Q: The target is an iron-sulfur cluster biosynthesis family protein from Clostridium.

Target sequence: MNINIDEKAKEALIKLGANSQDEYVRIKATLSCGVSYYELFTDFKREDDKVFNIDGIKFVLDEYSEKACDNTTIFYDRDKYINGFYIKENK

Starting minibinder: DEEEEEEEERRRRLRRRFRIVLFPEKDLAAAGGNAAAIREIIRRIVEPIRRRLAAEGLPDVRIRVQVV

Predicted starting complex, target first:
């Protein structure tokens, strides 16, 4: 499993509050009605979650999301996107 | 004492709440035939998220949506 967070995205998540002792950032991939999308939000750890730490930020993913986000990187660039965040597959 | 710790933790969590939603443009274009249809798909996905946050007492958490 290979999920990366770019340095600018890490800094942006910290400013949003992703540096909590007992809270995690959930990365959730969803497929609904033929549309896939990704969510990042603060959440509790569930019993079946995969957990990993990237530069001091703790993340949780369910099994489907882990597979969907494999080999991806989360970026942040306000020059490219007005809300900054985006996700791309690695080569 | 446990009740005080739990409330303190809840307040910290409320201050750190955020929600970022990322839509791959390719998948939206395949599902909606035009800009109006795409906006409706996004609304149908985001509105339940907003409603759940309001029910949890977090109506002011900013939902950041990005089509990529």
């Amino acid at each position: 499993m290979n999920i990366n967070i770019d340095e600018k995205a890490k800094e942006a998540l910290i400013k949003l509050g992703a540096n909590s002792q007992d809270e995690y950032v959930r990365i959730k991939a969803t497929l609904s009605c033929g549309v896939s999308y990704y969510e990042l939000f603060t959440d509790f750890k569930r019993e079946d979650d995969k957990v990993f730490n990237i530069d001091g930020i703790k993340f949780v993913l369910d099994e489907y999301s882990e597979k969907a986000c494999d080999n991806t990187t989360i970026f942040y660039d306000r020059d490219k996107y007005i809300n900054g965040f985006y996700i791309k597959e690695n080569k | 004492d446990e009740e005080e710790e739990e409330e303190e933790e809840r307040r910290r969590r409320l201050r750190r709440r955020f929600r970022i939603v990322l839509f791959p443009e390719k998948d939206l274009a395949a599902a909606g035939g035009n800009a109006a249809a795409i906006r409706e798909i996004i609304r149908r996905i985001v509105e339940p998220i907003r409603r759940r946050l309001a029910a949890e007492g977090l109506p002011d958490v900013r939902i950041r949506v990005q089509v990529v």

A: All structures and outcomes here are computed predictions, with no binding measurements behind them.

Q: What does L22I do in the binder's first strand?

A: It ranks about the same, so the start remains the running best. Isoleucine keeps leucine's backbone hydrogen bond with target Tyr38 and its packing against Tyr86 and Ile87, though it loses Phe85. A similarly sized hydrophobic side chain seems to serve equally well.

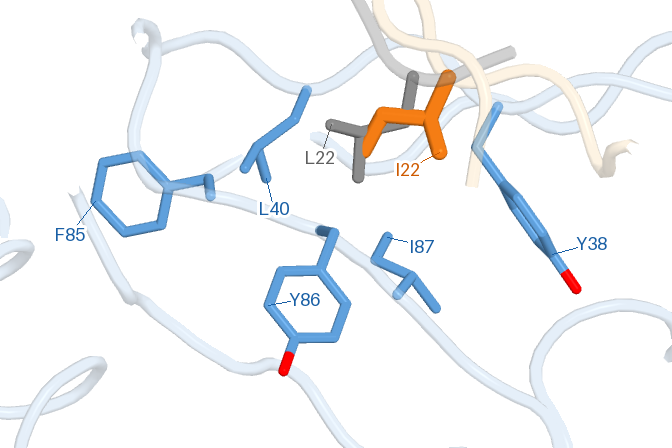
L22I is shown with the old side chain gray, the new one orange, and target residues including Tyr38, Phe85, Tyr86 and Ile87 blue. Each close-up shows one of several predicted models, with close polar atoms joined by dashes; the text counts only contacts that most of the models share.

Q: And F18P, in the loop before that strand?

A: The modelled interaction gets weaker. Phenylalanine lies against a largely hydrophobic target patch that includes Leu13, Leu16, Val25, Leu40 and Phe41. The smaller proline only grazes Leu16, Leu40 and Phe41.

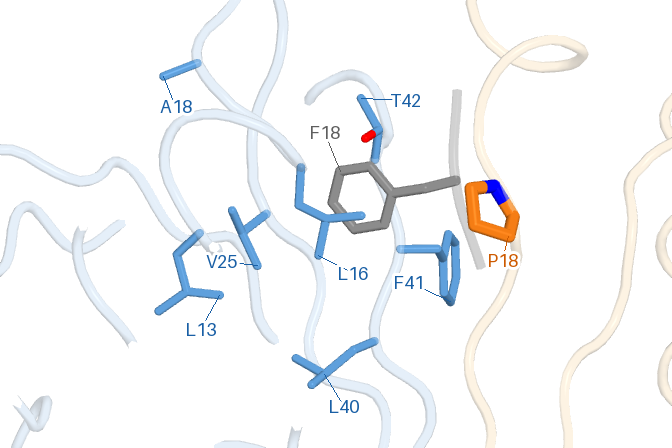
F18P is shown with target Leu13, Leu16, Val25, Leu40 and Phe41.

Q: What about F18S+I20L?

A: It ranks far lower, with no reliably predicted complex. Serine removes the aromatic ring, while leucine reshapes a strand residue that pairs with target Leu40 and touches Phe85. Their effects cannot be separated.

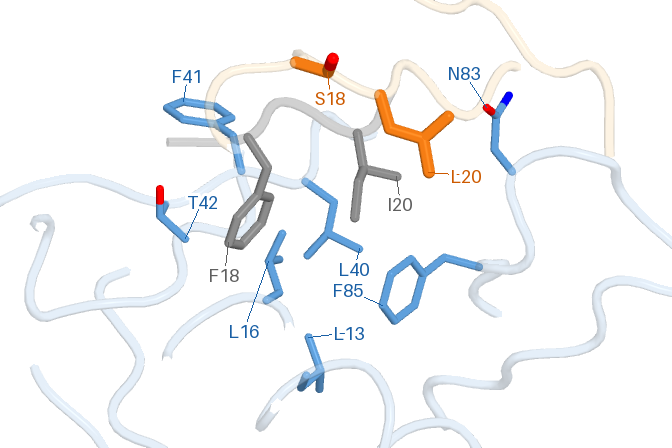
F18S+I20L is shown with target Leu16, Leu40, Phe41 and Phe85.

Q: How does F18P+D27S fare?

A: Computed binding goes up sharply, making this the running best. Binder Pro18 retains only target Leu16 from phenylalanine's patch. In the second helix, Ser27 rests against target Ser36, where aspartate makes a hydrogen bond, and the first helix gains contacts with target Asp22 and Phe44. Since F18P alone ranks lower, D27S makes the difference alongside proline, perhaps by removing a charge that is costly to bury.

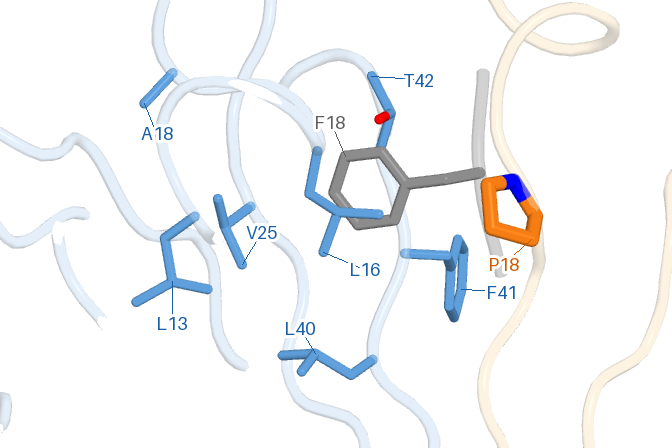
The F18P edit is shown with target Leu13, Leu16, Leu40 and Phe41.

Q: On that background, what does R17Q do?

A: It is expected to hurt. This loop arginine forms a salt bridge with target Glu23, hydrogen-bonds to the Leu16 backbone and touches Thr42. Shorter, neutral glutamine keeps only the packing against Leu16.

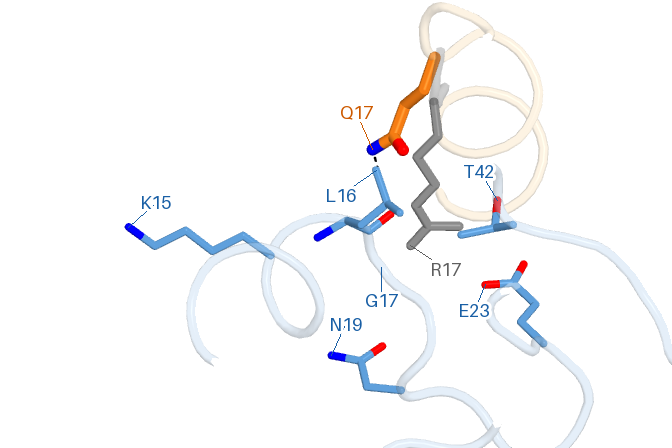
R17Q is shown with target Leu16, Glu23 and Thr42.

Q: And V65R, in the second strand?

A: It ranks far lower, and the binder's placement becomes uncertain. Valine bonds to target Asn83 through its backbone, which arginine could also do, so that contact does not explain the drop.

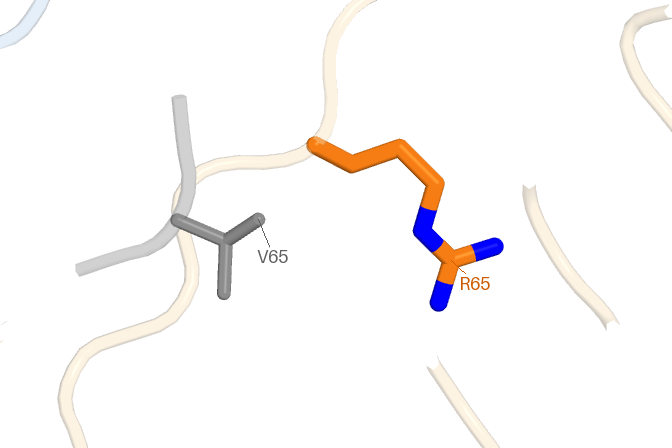
V65R is overlaid on the earlier design's pose, with no target residue close enough to draw.

Q: What happens with L22R?

A: Computed binding drops steeply, leaving no dependable pose. Leucine nestles against target Phe85, Tyr86 and Ile87, a hydrophobic surface that probably accommodates a long, charged side chain poorly.

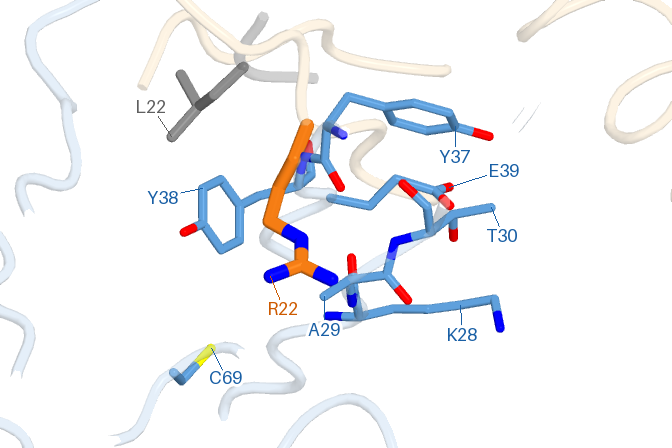
L22R is overlaid on the earlier design's pose, near target Lys28, Tyr37, Tyr38 and Glu39.

Q: What about A35P, in the third helix?

A: The ranking hardly moves, and the edit is not kept. Neither residue makes a lasting contact with the target, which may explain the indifference.

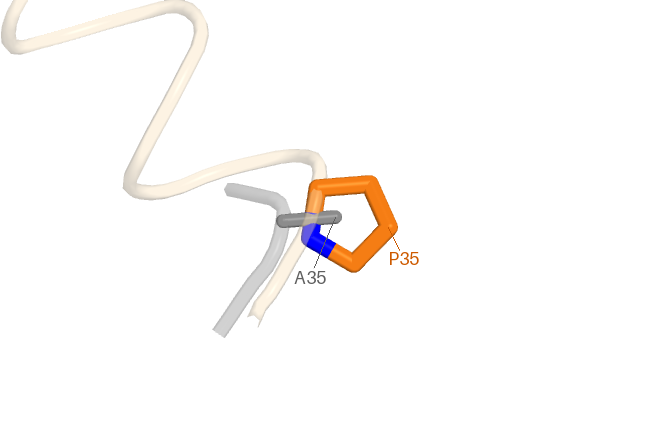
A35P is shown with no target residue close enough to draw.

Q: And R19G, in the first strand?

A: This variant is expected to be a much weaker binder, and its position on the target is unresolved. Arginine forms a salt bridge with target Glu39 and leans on Phe41. Glycine can do neither, and its flexibility may also loosen the strand.

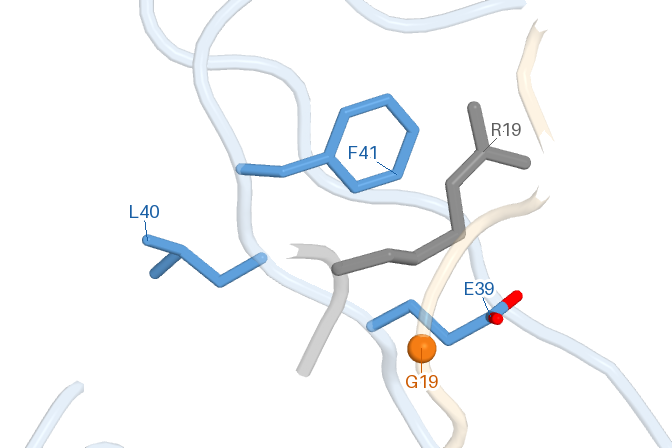
R19G is shown with target Glu39, Leu40 and Phe41.

Q: How does P24Q+I45P do?

A: It ranks far lower, without a trustworthy complex. The binder's loop residue Pro24 only brushes the target, whereas Ile45 in its third helix meets target Cys33, Val35 and Tyr37. Proline could disrupt both helix and packing, but neither edit is tried alone.

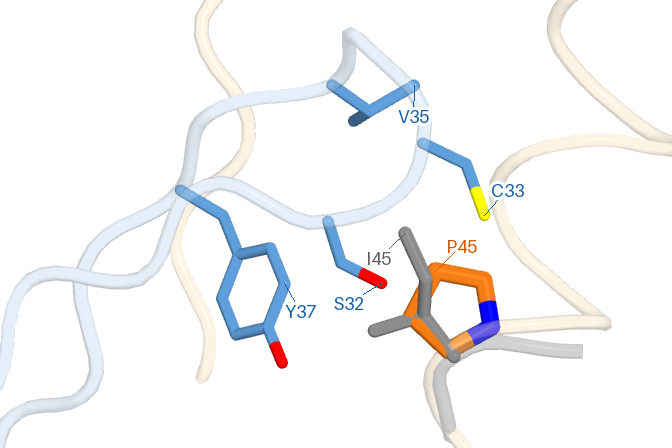
The I45P edit is shown with target Ser32, Cys33, Val35 and Tyr37.

Q: What does V67Y do in the second strand?

A: The modelled interaction gets much weaker. Both valine and tyrosine merely skim target Tyr81, so direct contact explains little. Elsewhere, some contacts form, but binder Leu28 loses target Val35 and binder Gln66 loses its hydrogen bond to target Ile82.

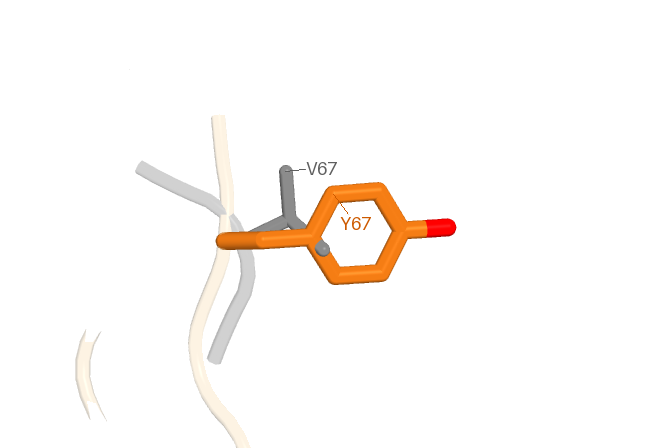
V67Y is shown with no target residue in drawing range.

Q: And V67F?

A: It also ranks far lower. Contact with target Tyr81 stays marginal, while binder Phe23 loses target Tyr37. Both aromatic edits fare similarly, suggesting that ring bulk, rather than tyrosine's hydroxyl, disturbs the binder's own packing.

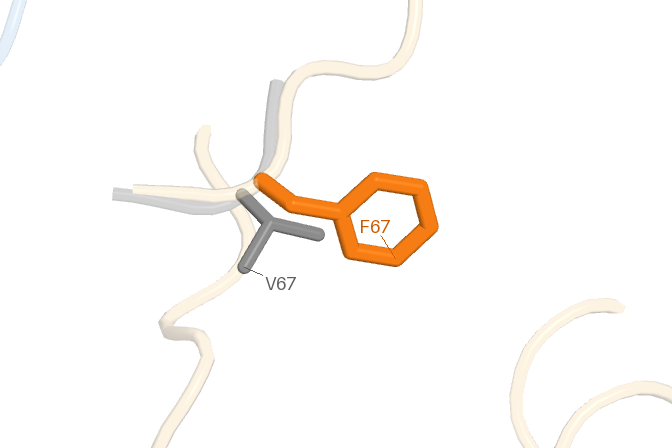
V67F is shown with no target residue in drawing range.

Q: What about F23Y, in the first strand?

A: Computed binding goes far down, and no convincing pose emerges. Phenylalanine sits against target Val35 and Tyr37, where an added hydroxyl may lack room or a hydrogen-bond partner.

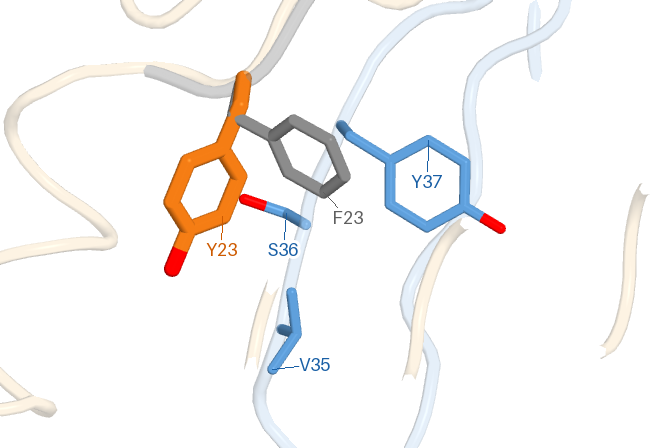
F23Y is shown with target Val35, Ser36 and Tyr37.

Q: How does R17Y compare?

A: It ranks about level, so arginine stays. Tyrosine still touches target Leu16 and Thr42, adds Gly17, and replaces the Glu23 salt bridge with a hydrogen bond. Taken with R17Q, this suggests that reaching Glu23 and Thr42 matters more than charge.

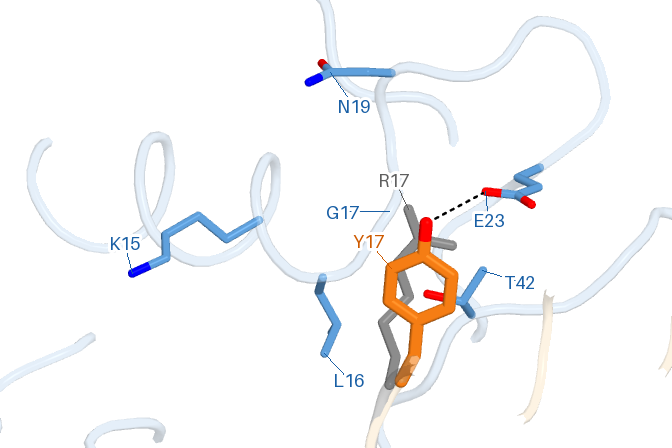
R17Y is shown with target Leu16, Gly17, Glu23 and Thr42.

Q: And L14I, in the first helix?

A: Computed binding is essentially unchanged, and leucine stays. The position trades target Phe44 for Glu23, Thr42 and Asp43, while binder Arg11 and Arg15 take over against Phe44. This helix apparently has comparable ways to settle.

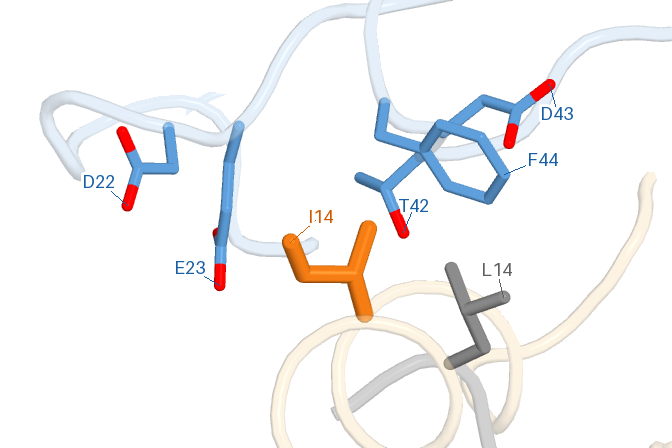
L14I is shown with target Glu23, Thr42, Asp43 and Phe44.

Q: What does L22V do?

A: The modelled interaction gets weaker. The backbone bond with target Tyr38 survives, but packing against Phe85, Tyr86 and Ile87 disappears. Valine seems too short for a surface that leucine and isoleucine both reach.

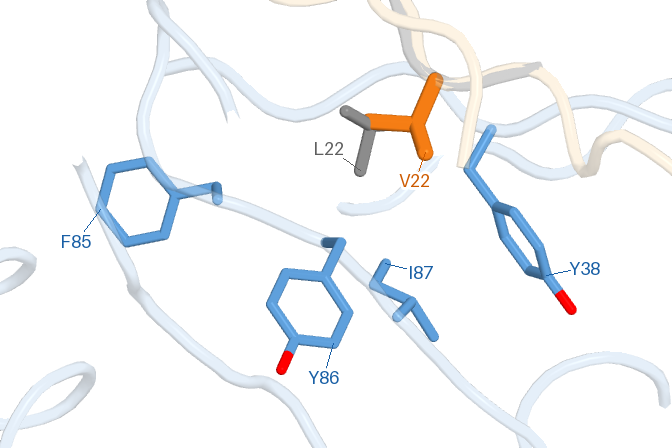
L22V is shown with target Tyr38, Phe85, Tyr86 and Ile87.

Q: What about I20H, on the same strand?

A: It ranks about the same and is not carried forward. Histidine preserves the backbone pairing with target Leu40 and the contact with Phe85, and adds packing on Leu40. The pairing may matter more here than the exact side chain.

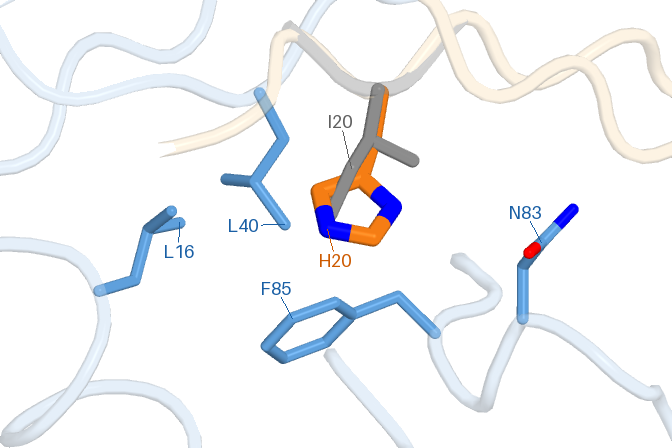
I20H is shown with target Leu16, Leu40, Asn83 and Phe85.

Q: And Q66V, in the second strand?

A: It is expected to hurt badly, and the binder cannot be placed reliably. Glutamine lies against target Tyr81 and hydrogen-bonds to Ile82 and Asn83. Valine lacks both the reach and the amide, a likely cause of the loss.

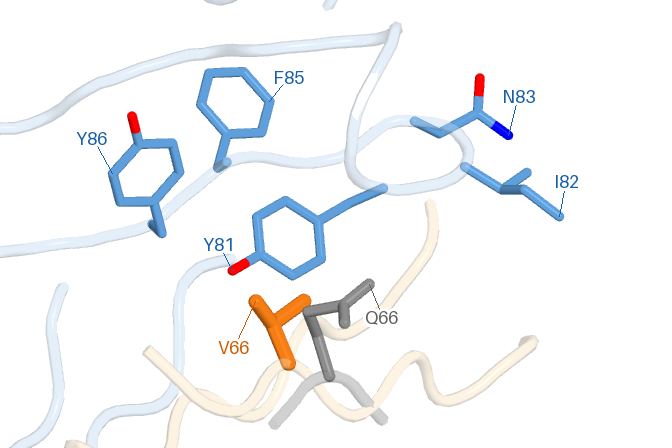
Q66V is shown with target Tyr81, Ile82 and Asn83.

Q: What happens with P48R, in the third helix?

A: The modelled interaction gets stronger, and this becomes the running best. Proline has no stable target contact, whereas arginine hydrogen-bonds to target Ser32. Binder Pro24 and Ile49 also gain target Tyr38 and Tyr37 respectively, and binder Arg52 forms a salt bridge with target Glu39. Those three contacts also appear in variants that rank no higher, so the Ser32 bond or a more regular helix may be what counts.

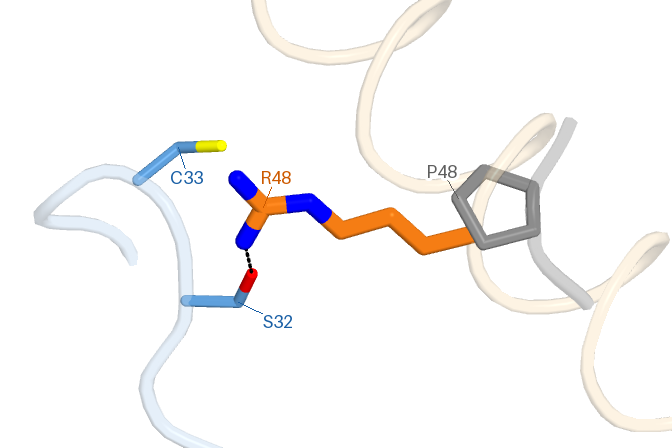
P48R is shown with target Ser32 and Cys33.

Q: Which design is best overall?

A: F18P+D27S+P48R, which ranks far higher than the start and has a confidently predicted interface.

Final sequence: DEEEEEEEERRRRLRRRPRIVLFPEKSLAAAGGNAAAIREIIRRIVERIRRRLAAEGLPDVRIRVQVV

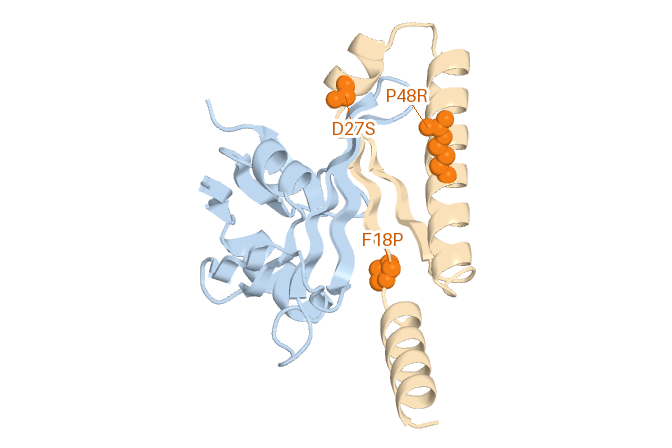
The final complex is shown with the target pale blue, the binder pale orange, and the F18P+D27S+P48R side chains as orange spheres.

Q: What does this target want from a binder?

A: The predictions favor a strand whose positions 20 and 22 pair with the backbone of target Leu40 and Tyr38. On the binder, they favor leucine or isoleucine at 22 to reach target Tyr86 and Ile87, phenylalanine at 23 against target Val35 and Tyr37, arginine at 19 facing target Glu39, and glutamine at 66 for the target loop around Asn83.

Around that core, they favor a long hydrogen-bonding side chain at binder position 17, serine at 27 alongside Pro18, arginine at 48, and probably an intact helix with a hydrophobic residue at 45. They disfavor a short or charged residue at 22, tyrosine at 23, glycine at 19, arginine at 65, valine at 66 and aromatic rings at 67.